The target is a GAD-related domain-containing protein from Deinococcus, and the sequence used here may represent one domain of it.

Target sequence: MTHDEEVLAYFHDHFGDVTDPVAPEAGQLDGYPAFLQLFWQRFGFGARADGFVWLLDPTEHAWITTLFDLDQRLIPFARTSFGDLHFLDPEGEGYSFSPSYKELQPMAVSLHSAVMSVSEPDYINDDPFYERHQELWAAGQRIDRSSCFCLTPALPFGGDEVTSEVYTGDFQAYLTLLSQA

Starting minibinder, 68 residues: MEEFDLIAVRYFLSDLETLRERKREGESEEILEAYKRRYERAYERLKKYEGEDFEELAREMEEVLEEI

Predicted starting complex, target first:
């Protein structure tokens, strides 16, 4: 069994399949790292952790790095329900990015670790928005692949992680708002 | 969580060895600490497992974590 196949099996055995997956089209992933092609072919694009983690179609999300003036070689591969992002660089290292604080921070030094980490319970439980996500989800609020939980006021416009109200809004529109701060 | 596989542990250990080299090359404490927390949780899970392979990997992870 190859190293890639071992990580795919680990992911399936410990995290399961994604919710409502969208499969990549033939040729859609040409040019991405071979492991990412296998990963997205195996699991598709969709939700994990009761909608808190979303595995992204990178071909539909290239606009993000342009919007925040980030290195265009960064690959958006995951996001949270509150719009925080995970990227991979060309060497396969993982980063987290906060659109609200405009902070890019390292989170994994390898492609396989980055992909495993975004679904790990310990990593998810350390996210400051995870408890609030769970409350919204328990109350019956939902998002899809094109929407997110948005703060109003948004953080860069005087909002607060605890006291700002939350609404479900368009993901691209929310990130565009955050980018203008 | 006891959902742990030796294969994932080997990837985490390889990452830690990379971080050790970066520390030796002068990487910032803030960046090292951000990575370190992720791998410390993996180490704490690993050391609860019994077996020669798990014990050896846990020892190796501990040695690298103490350095960085």
């Amino acid at each position: 069994m190859t190293h890639d196949e071992e990580v795919l099996a680990y992911f399936h055995d410990h995290f399961g399949d994604v919710t409502d997956p969208v499969a990549p089209e033939a040729g859609q992933l040409d040019g991405y790292p071979a492991f990412l092609q296998l990963f997205w072919q195996r699991f598709g694009f969709g939700a994990r952790a009761d909608g808190f983690v979303w595995l992204l179609d990178p071909t539909e999300h290239a606009w993000i790095t342009t919007l925040f003036d980030l290195d265009q070689r960064l690959i958006p591969f995951a996001r949270t329900s509150f719009g925080d992002l995970h990227f991979l660089d060309p060497e396969g290292e993982g980063y987290s990015f906060s659109p609200s604080y405009k902070e890019l921070q390292p989170m994994a030094v390898s492609l396989h670790s980055a992909v495993m980490s975004v679904s790990e319970p310990d990593y998810i439980n350390d996210d400051p928005f995870y408890e609030r996500h769970q409350e919204l989800w328990a109350a019956g609020q939902r998002i899809d692949r094109s929407s997110c939980f948005c703060l109003t006021p948004a953080l860069p416009f005087g909002g607060d992680e605890v006291t700002s109200e939350v609404y479900t809004g368009d993901f691209q529109a929310y990130l565009t708002l955050l980018s203008q701060a | 969580m006891e959902e742990f596989d030796l294969i994932a542990v080997r990837y985490f250990l390889s990452d830690l060895e990379t971080l050790r080299e970066r520390k030796r090359e002068g990487e910032s404490e803030e960046i090292l600490e951000a990575y370190k927390r992720r791998y410390e949780r993996a180490y704490e899970r690993l050391k609860k497992y019994e077996g020669e392979d798990f014990e050896e990997l846990a020892r190796e992870m501990e040695e690298v974590l103490e350095e960085i």

The site combines helices, strands and loops. Binder helix 1 initially runs from target His3, Glu6 and Tyr10 past Ser113 to Val109, while helix 2 lies along target Pro106 to Val109 and reaches the acidic Glu120, Asp122 and Asp126. All structures and effects reported here are computed predictions, not measurements. Each variant makes substitutions in the working design, the best binder so far, and is compared with it.

## Phe12 and Arg45

Phe12 to Asn with Arg45 to Leu is a predicted loss for binding. Originally, the phenyl ring rests on target Ser113 and Met116, and the arginine forms a salt bridge with target Glu120. The variant cannot be placed reliably, and losing either the packing or the charge could be responsible.

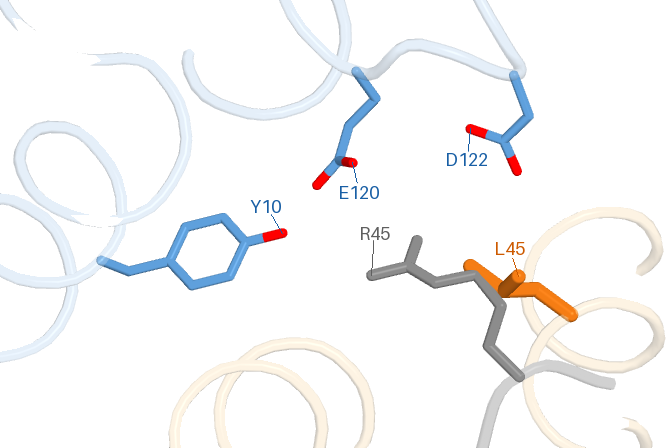
Arg45 to Leu near target Tyr10, Glu120 and Asp122, with the old side chain gray, the new one orange and target residues blue. Only one of the repeated predictions is pictured each time, with dashes for its possible hydrogen bonds; the discussion ignores those that don't recur across predictions.

## Thr18 and Leu19

With Thr18 to Ser and Leu19 to Gln, predicted binding weakens. Both original side chains contact target Val109. No dependable pose emerges, but more polar replacements plausibly cover this hydrophobic residue less well.

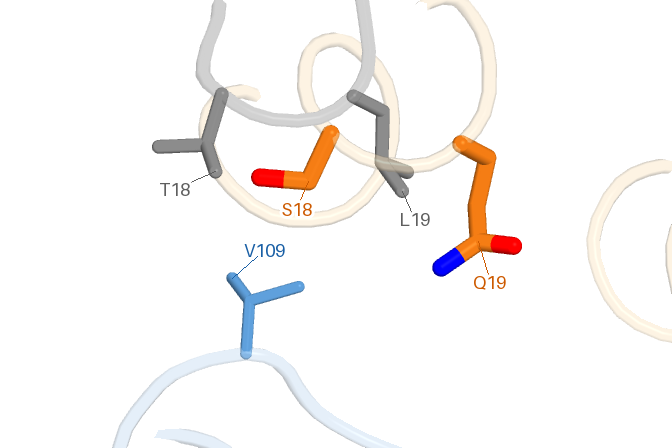
Thr18 to Ser and Leu19 to Gln beside target Val109.

## Tyr39 and Arg41

Predicted affinity after Tyr39 to Phe and Arg41 to His is reduced. The tyrosine only grazes the target, whereas the arginine meets target Asp122 and pairs with Asp126. A shorter, mostly neutral histidine would probably forfeit that salt bridge, although the new geometry is uncertain.

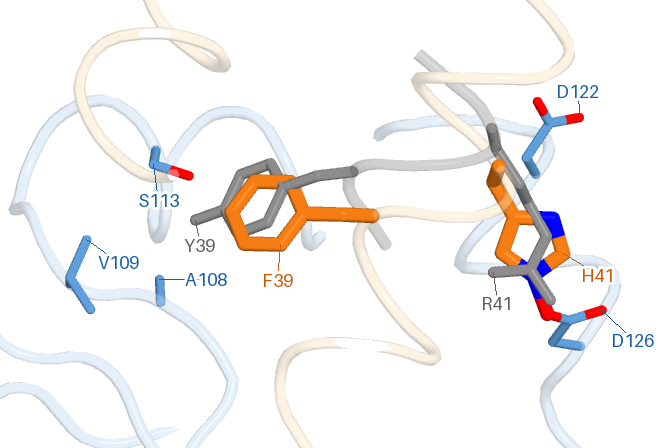
Tyr39 to Phe and Arg41 to His with target Ala108, Val109, Ser113, Asp122 and Asp126.

## Asp15 and Ala34

Asp15 to Ile with Ala34 to Gly counts as a large loss for modelled binding, leaving no credible pose. Isoleucine cannot reproduce the aspartate's hydrogen bonds to target Ser110 and Ser113. The alanine merely brushes target Pro106, but glycine may also loosen helix 2.

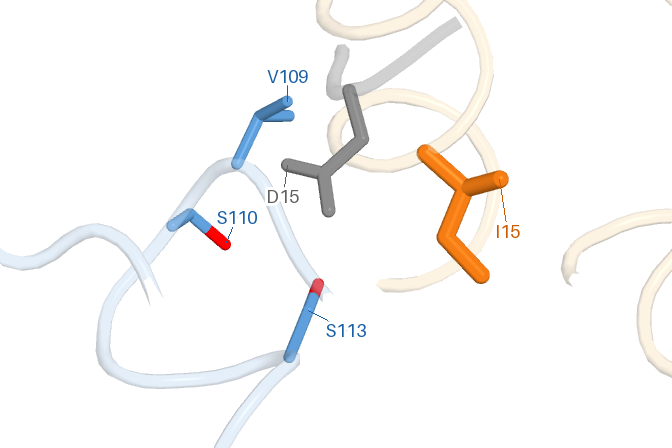
Asp15 to Ile, overlaid on the earlier pose, with target Val109, Ser110 and Ser113.

## Ile7 and Tyr39

For Ile7 to Val with Tyr39 to Phe, the expected strength of binding falls. Valine shortens a side chain that lies against target Glu6, and phenylalanine removes a hydroxyl near target Val109. Both variants containing Phe39 fare worse and lack a reliable pose, but neither isolates its effect.

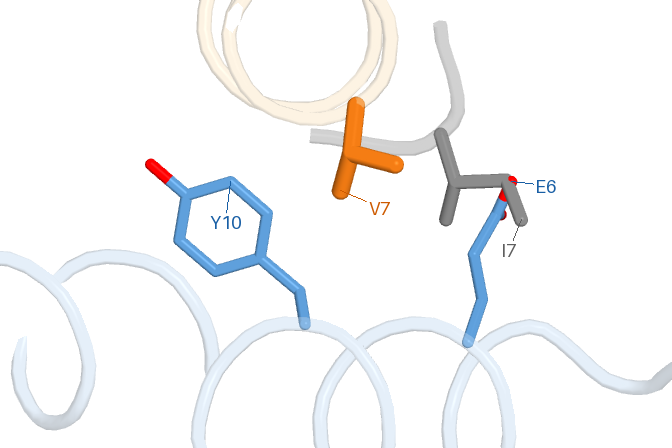
Ile7 to Val near target Glu6 and Tyr10.

## Tyr35 and Arg38

Predicted affinity after Tyr35 to Arg and Arg38 to Phe is greatly improved. The tyrosine simply lies over target Pro106 to Val109. Arg35 keeps most of that packing and adds a salt bridge to target Glu93, with hydrogen bonds to target Tyr95 and the backbone of Gly94, Met107 and Ala108.

At binder position 38, phenylalanine gives up a hydrogen bond to target Ser117 and contact with Glu120, settling against Met107, Ala108 and Ser117. The pair appears to match charge and ring to more suitable surroundings, and both substitutions enter the working design.

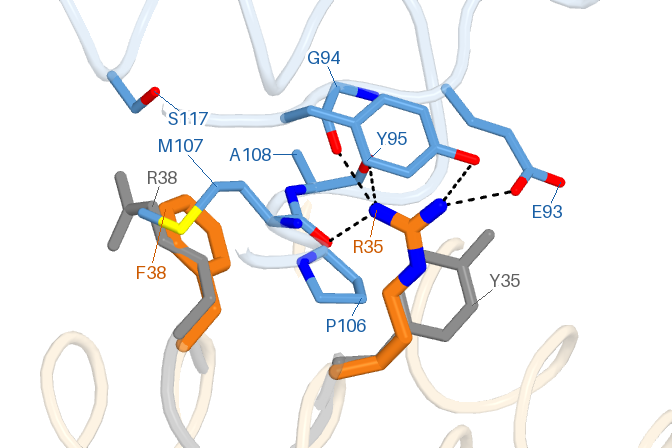
Tyr35 to Arg and Arg38 to Phe, with the old binder overlaid on the new pose, near target Glu93, Tyr95, Met107 and Ser117.

## Glu2 and Arg35

Glu2 to Arg with Arg35 to Met is a major setback for predicted binding. Position 2 makes no stable contact in either form. Methionine still touches target Pro106 and Val109 but loses the salt bridge and hydrogen bonds, suggesting that packing alone is insufficient here.

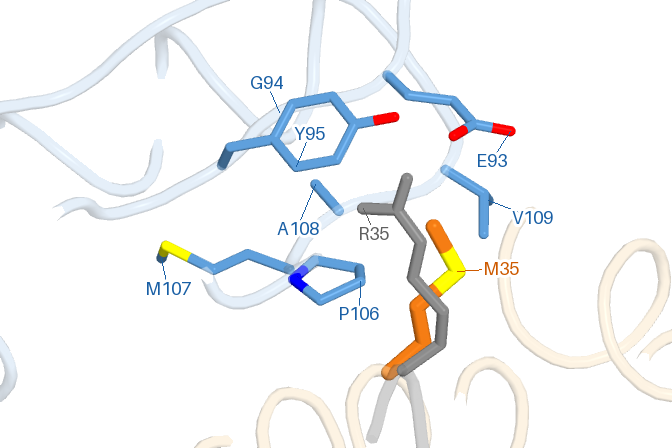
Arg35 to Met among target Glu93, Tyr95, Pro106 and Val109.

## Ile7 and Tyr11

With Ile7 to Glu and Tyr11 to Arg, computed binding weakens. The glutamate puts a like charge beside target Glu6, whose salt bridge with binder Arg10 disappears. Arg11 rests on target His112, Ser113 and Met116 but lacks the tyrosine's hydrogen bonds to target His3 and Glu6. Either change could contribute.

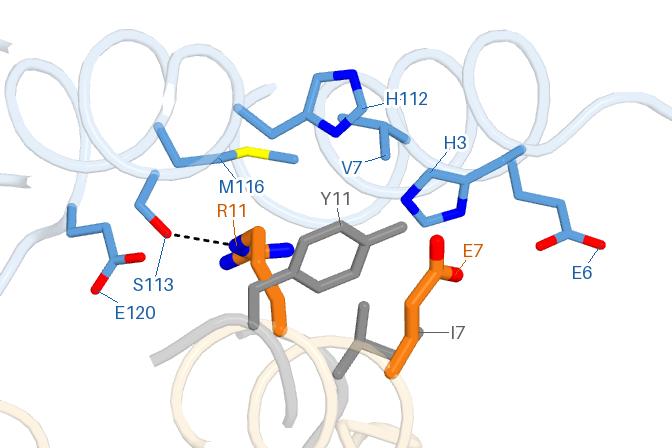
Ile7 to Glu and Tyr11 to Arg near target His3, Glu6, His112 and Met116.

## Leu19 and Ala34

Expected affinity after Leu19 to Tyr and Ala34 to Val is sharply reduced. The leucine sits against target Val109 and the alanine against target Pro106. Larger side chains may crowd these contacts, though there is no trustworthy pose to confirm it.

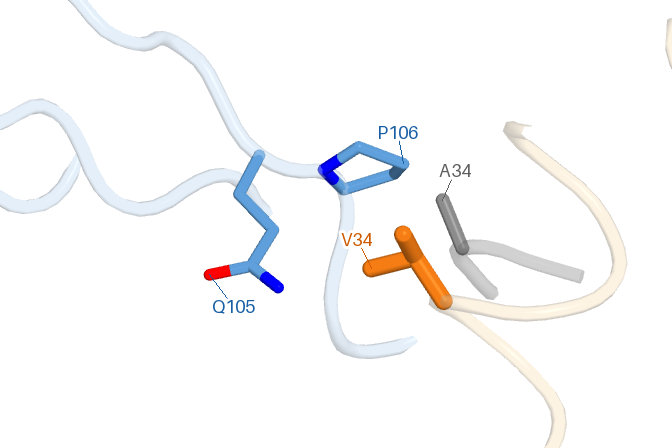
Ala34 to Val beside target Gln105 and Pro106.

## Arg22 and Arg35

Arg22 to Trp with Arg35 to Leu is a heavy loss for predicted binding, and the binder's placement becomes uncertain. Both arginines pair with target Glu93. Their hydrophobic replacements presumably leave that charge, and the nearby target backbone, without partners.

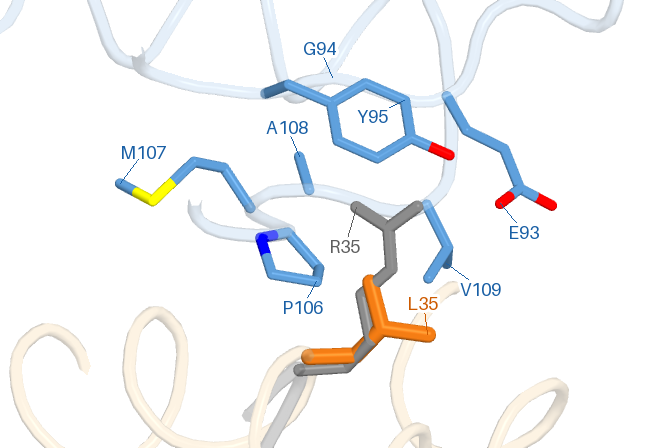
Arg35 to Leu, overlaid on the earlier pose, with target Glu93, Gly94, Tyr95 and Met107.

## Glu2 and Phe12

For Glu2 to Arg with Phe12 to Tyr, the predicted strength of binding grows. Tyr12 stays against target Ser113, and its hydroxyl hydrogen-bonds to target Glu120. Binder Tyr49 also gains a hydrogen bond to target Asp122. Position 2 still has no lasting contact, so the tyrosine is the likelier contributor, though it is not tested alone. Both substitutions are carried forward.

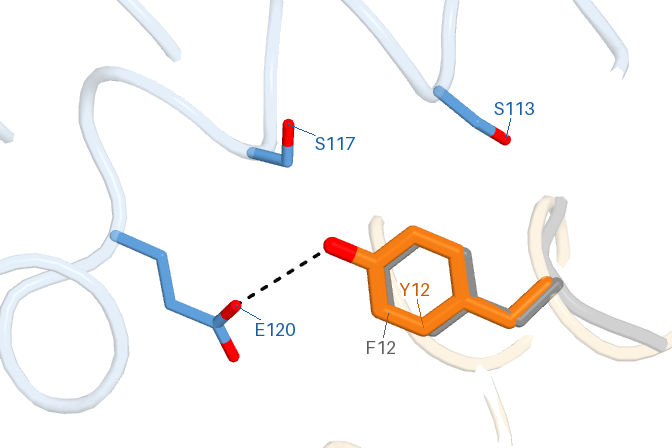
Phe12 to Tyr with target Ser113, Ser117 and Glu120.

## Asp15 and Arg22

Modelled affinity after Asp15 to Asn and Arg22 to Tyr is greatly reduced, with no reliable pose. A neutral amide may accept hydrogen bonds from target Ser110 and Ser113 less strongly than the carboxylate, and tyrosine cannot form the salt bridge to target Glu93.

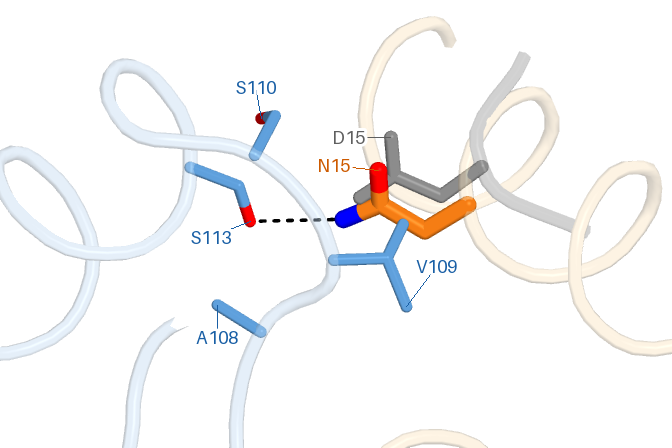
Asp15 to Asn near target Val109, Ser110 and Ser113.

## Ala8 and Glu40

Ala8 to Leu with Glu40 to Gln is a predicted win for binding. Leucine retains the alanine's contacts with target Tyr10 and Met116 and extends to Glu120, plausibly filling spare room. Position 40 has no steady contact before or after, although removing its charge could matter. Both substitutions join the working design.

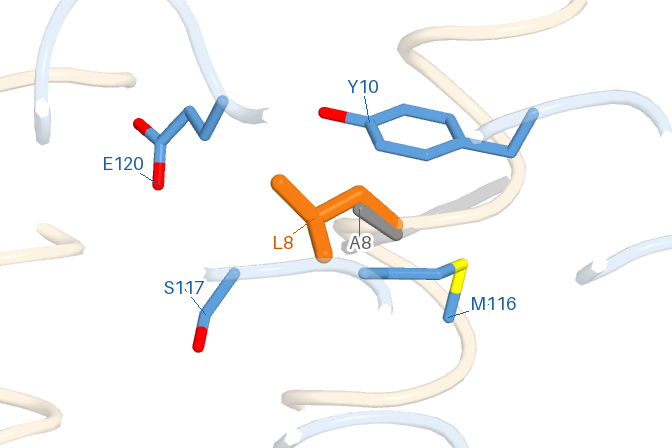
Ala8 to Leu with target Tyr10, Met116 and Glu120.

## Met1 and Tyr11

With Met1 to Ser and Tyr11 to Gln, predicted binding persists at about the same strength. Glutamine loses the tyrosine's contacts with target Glu6 and Val7, but hydrogen-bonds to target His3 and Ser110 and still lies against His112 and Met116. Position 1 goes from skimming target Asp13 to forming a backbone hydrogen bond with it. These exchanges may cancel, and the working design stays unchanged.

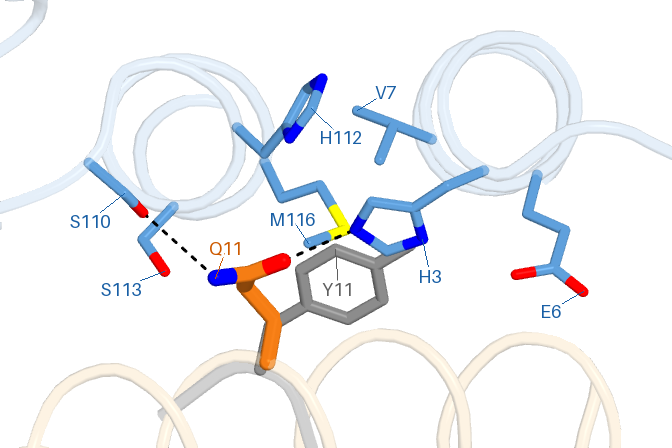
Tyr11 to Gln among target His3, Ser110, His112 and Met116.

## Tyr11 and Glu60

Computed affinity after Tyr11 to Glu and Glu60 to Lys is reduced. Glu11 keeps a hydrogen bond to target His3 but loses contact with target Glu6 and Val7. Since glutamine is tolerated, negative charge near Glu6 is a plausible cause. Binder position 60 makes no consistent contact either way.

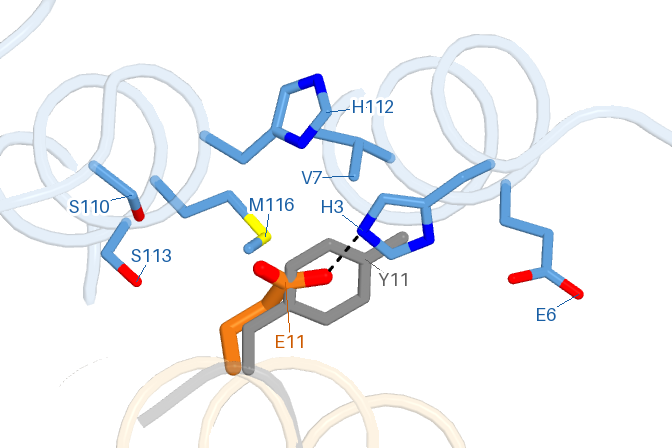
Tyr11 to Glu near target His3, Glu6, Val7 and His112.

## Phe4 and Glu62

Phe4 to Leu with Glu62 to Arg is roughly neutral for predicted binding and is not retained. Leucine covers target Ala9, Tyr10 and Asp13 as the ring does, suggesting that aromaticity is unnecessary here. Neither residue at position 62 steadily engages the target.

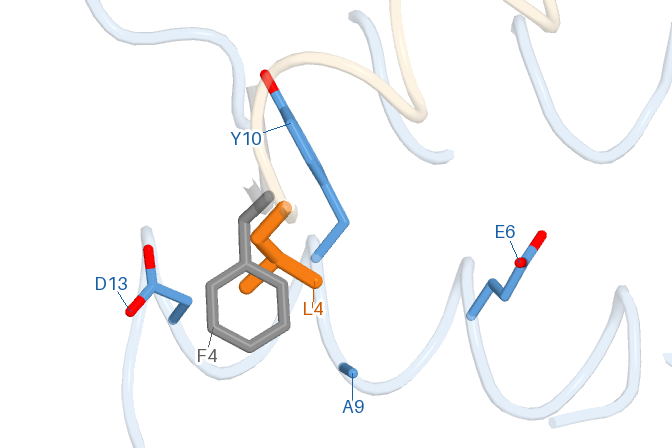
Phe4 to Leu with target Ala9, Tyr10 and Asp13.

## Tyr11 and Phe38

For Tyr11 to Asn with Phe38 to Val, the expected strength of binding drops steeply. Asparagine hydrogen-bonds to target His3 and Ser113 but no longer reaches Val7, His112 or Met116. Valine loses target Ser117, and binder Phe4 also disengages. Shortening both side chains may unsettle the wider interface.

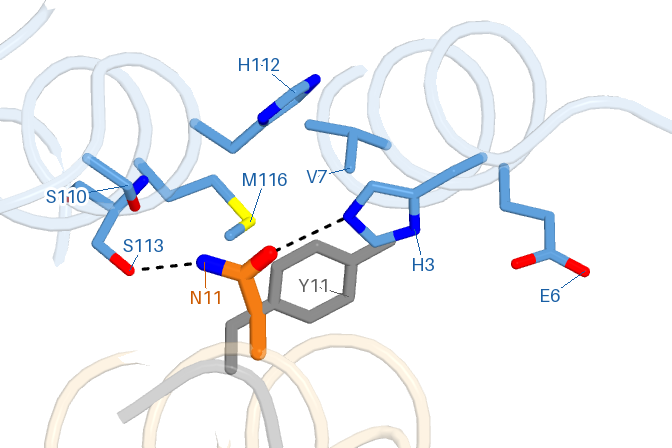
Tyr11 to Asn with target His3, Val7, His112, Ser113 and Met116.

## Phe38 and Tyr49

Predicted affinity after Phe38 to Val and Tyr49 to Asn is reduced. Valine keeps target Met107 but loses Ala108 and Ser117, while asparagine drops the hydrogen bond to target Asp122. Both Val38 variants are consistent with a need for bulk there, although neither isolates it.

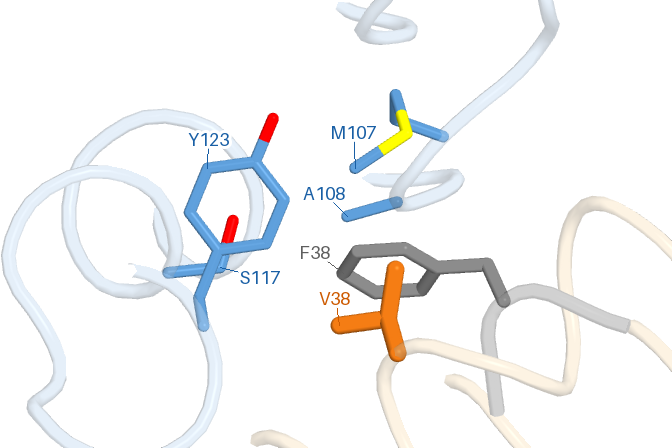
Phe38 to Val near target Met107, Ala108, Ser117 and Tyr123.

## The resulting design and the target's preferences

The best design combines Glu2 to Arg, Ala8 to Leu, Phe12 to Tyr, Tyr35 to Arg, Arg38 to Phe and Glu40 to Gln. It is predicted to bind far better than the starting design, through a confidently modelled interface.

Final sequence: MREFDLILVRYYLSDLETLRERKREGESEEILEARKRFYQRAYERLKKYEGEDFEELAREMEEVLEEI

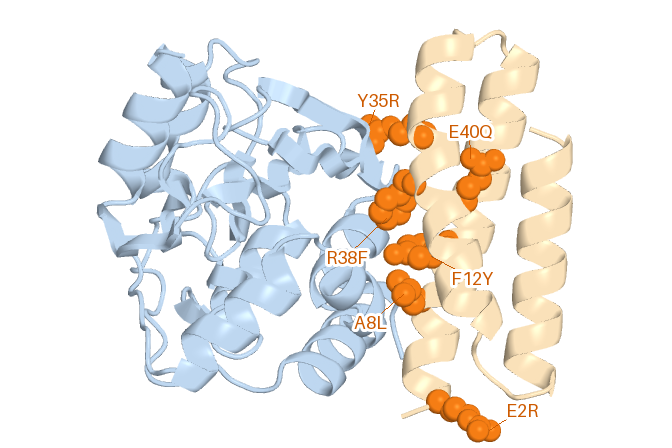
The final complex, with the target pale blue, the binder pale orange and side chains that differ from the start as orange spheres.

The predictions favor a binder with two polar anchors: Arg35, supported by Arg22, at target Glu93 and the neighbouring backbone, and Asp15 at target Ser110 and Ser113. Binder Arg45 and Tyr49 complement the acidic target Glu120 and Asp122. Tyrosine also appears suitable at position 12, although its hydrogen bond to target Glu120 does not persist in the final model.

Around these anchors, the models prefer nonpolar packing: phenylalanine at position 38 on target Met107 and Ala108, leucine at 8 on target Tyr10 and Met116, leucine at 19 on target Val109, isoleucine at 7, and phenylalanine or leucine at 4. Position 11 seems to need a neutral hydrogen-bonding side chain long enough to reach target His112 and Met116, such as tyrosine or glutamine.

Because the substitutions come in pairs, these assignments remain inferences. The predictions nevertheless argue against neutralizing the anchors, placing acidic residues near target Glu6, enlarging positions 19 and 34 together, or shrinking position 38.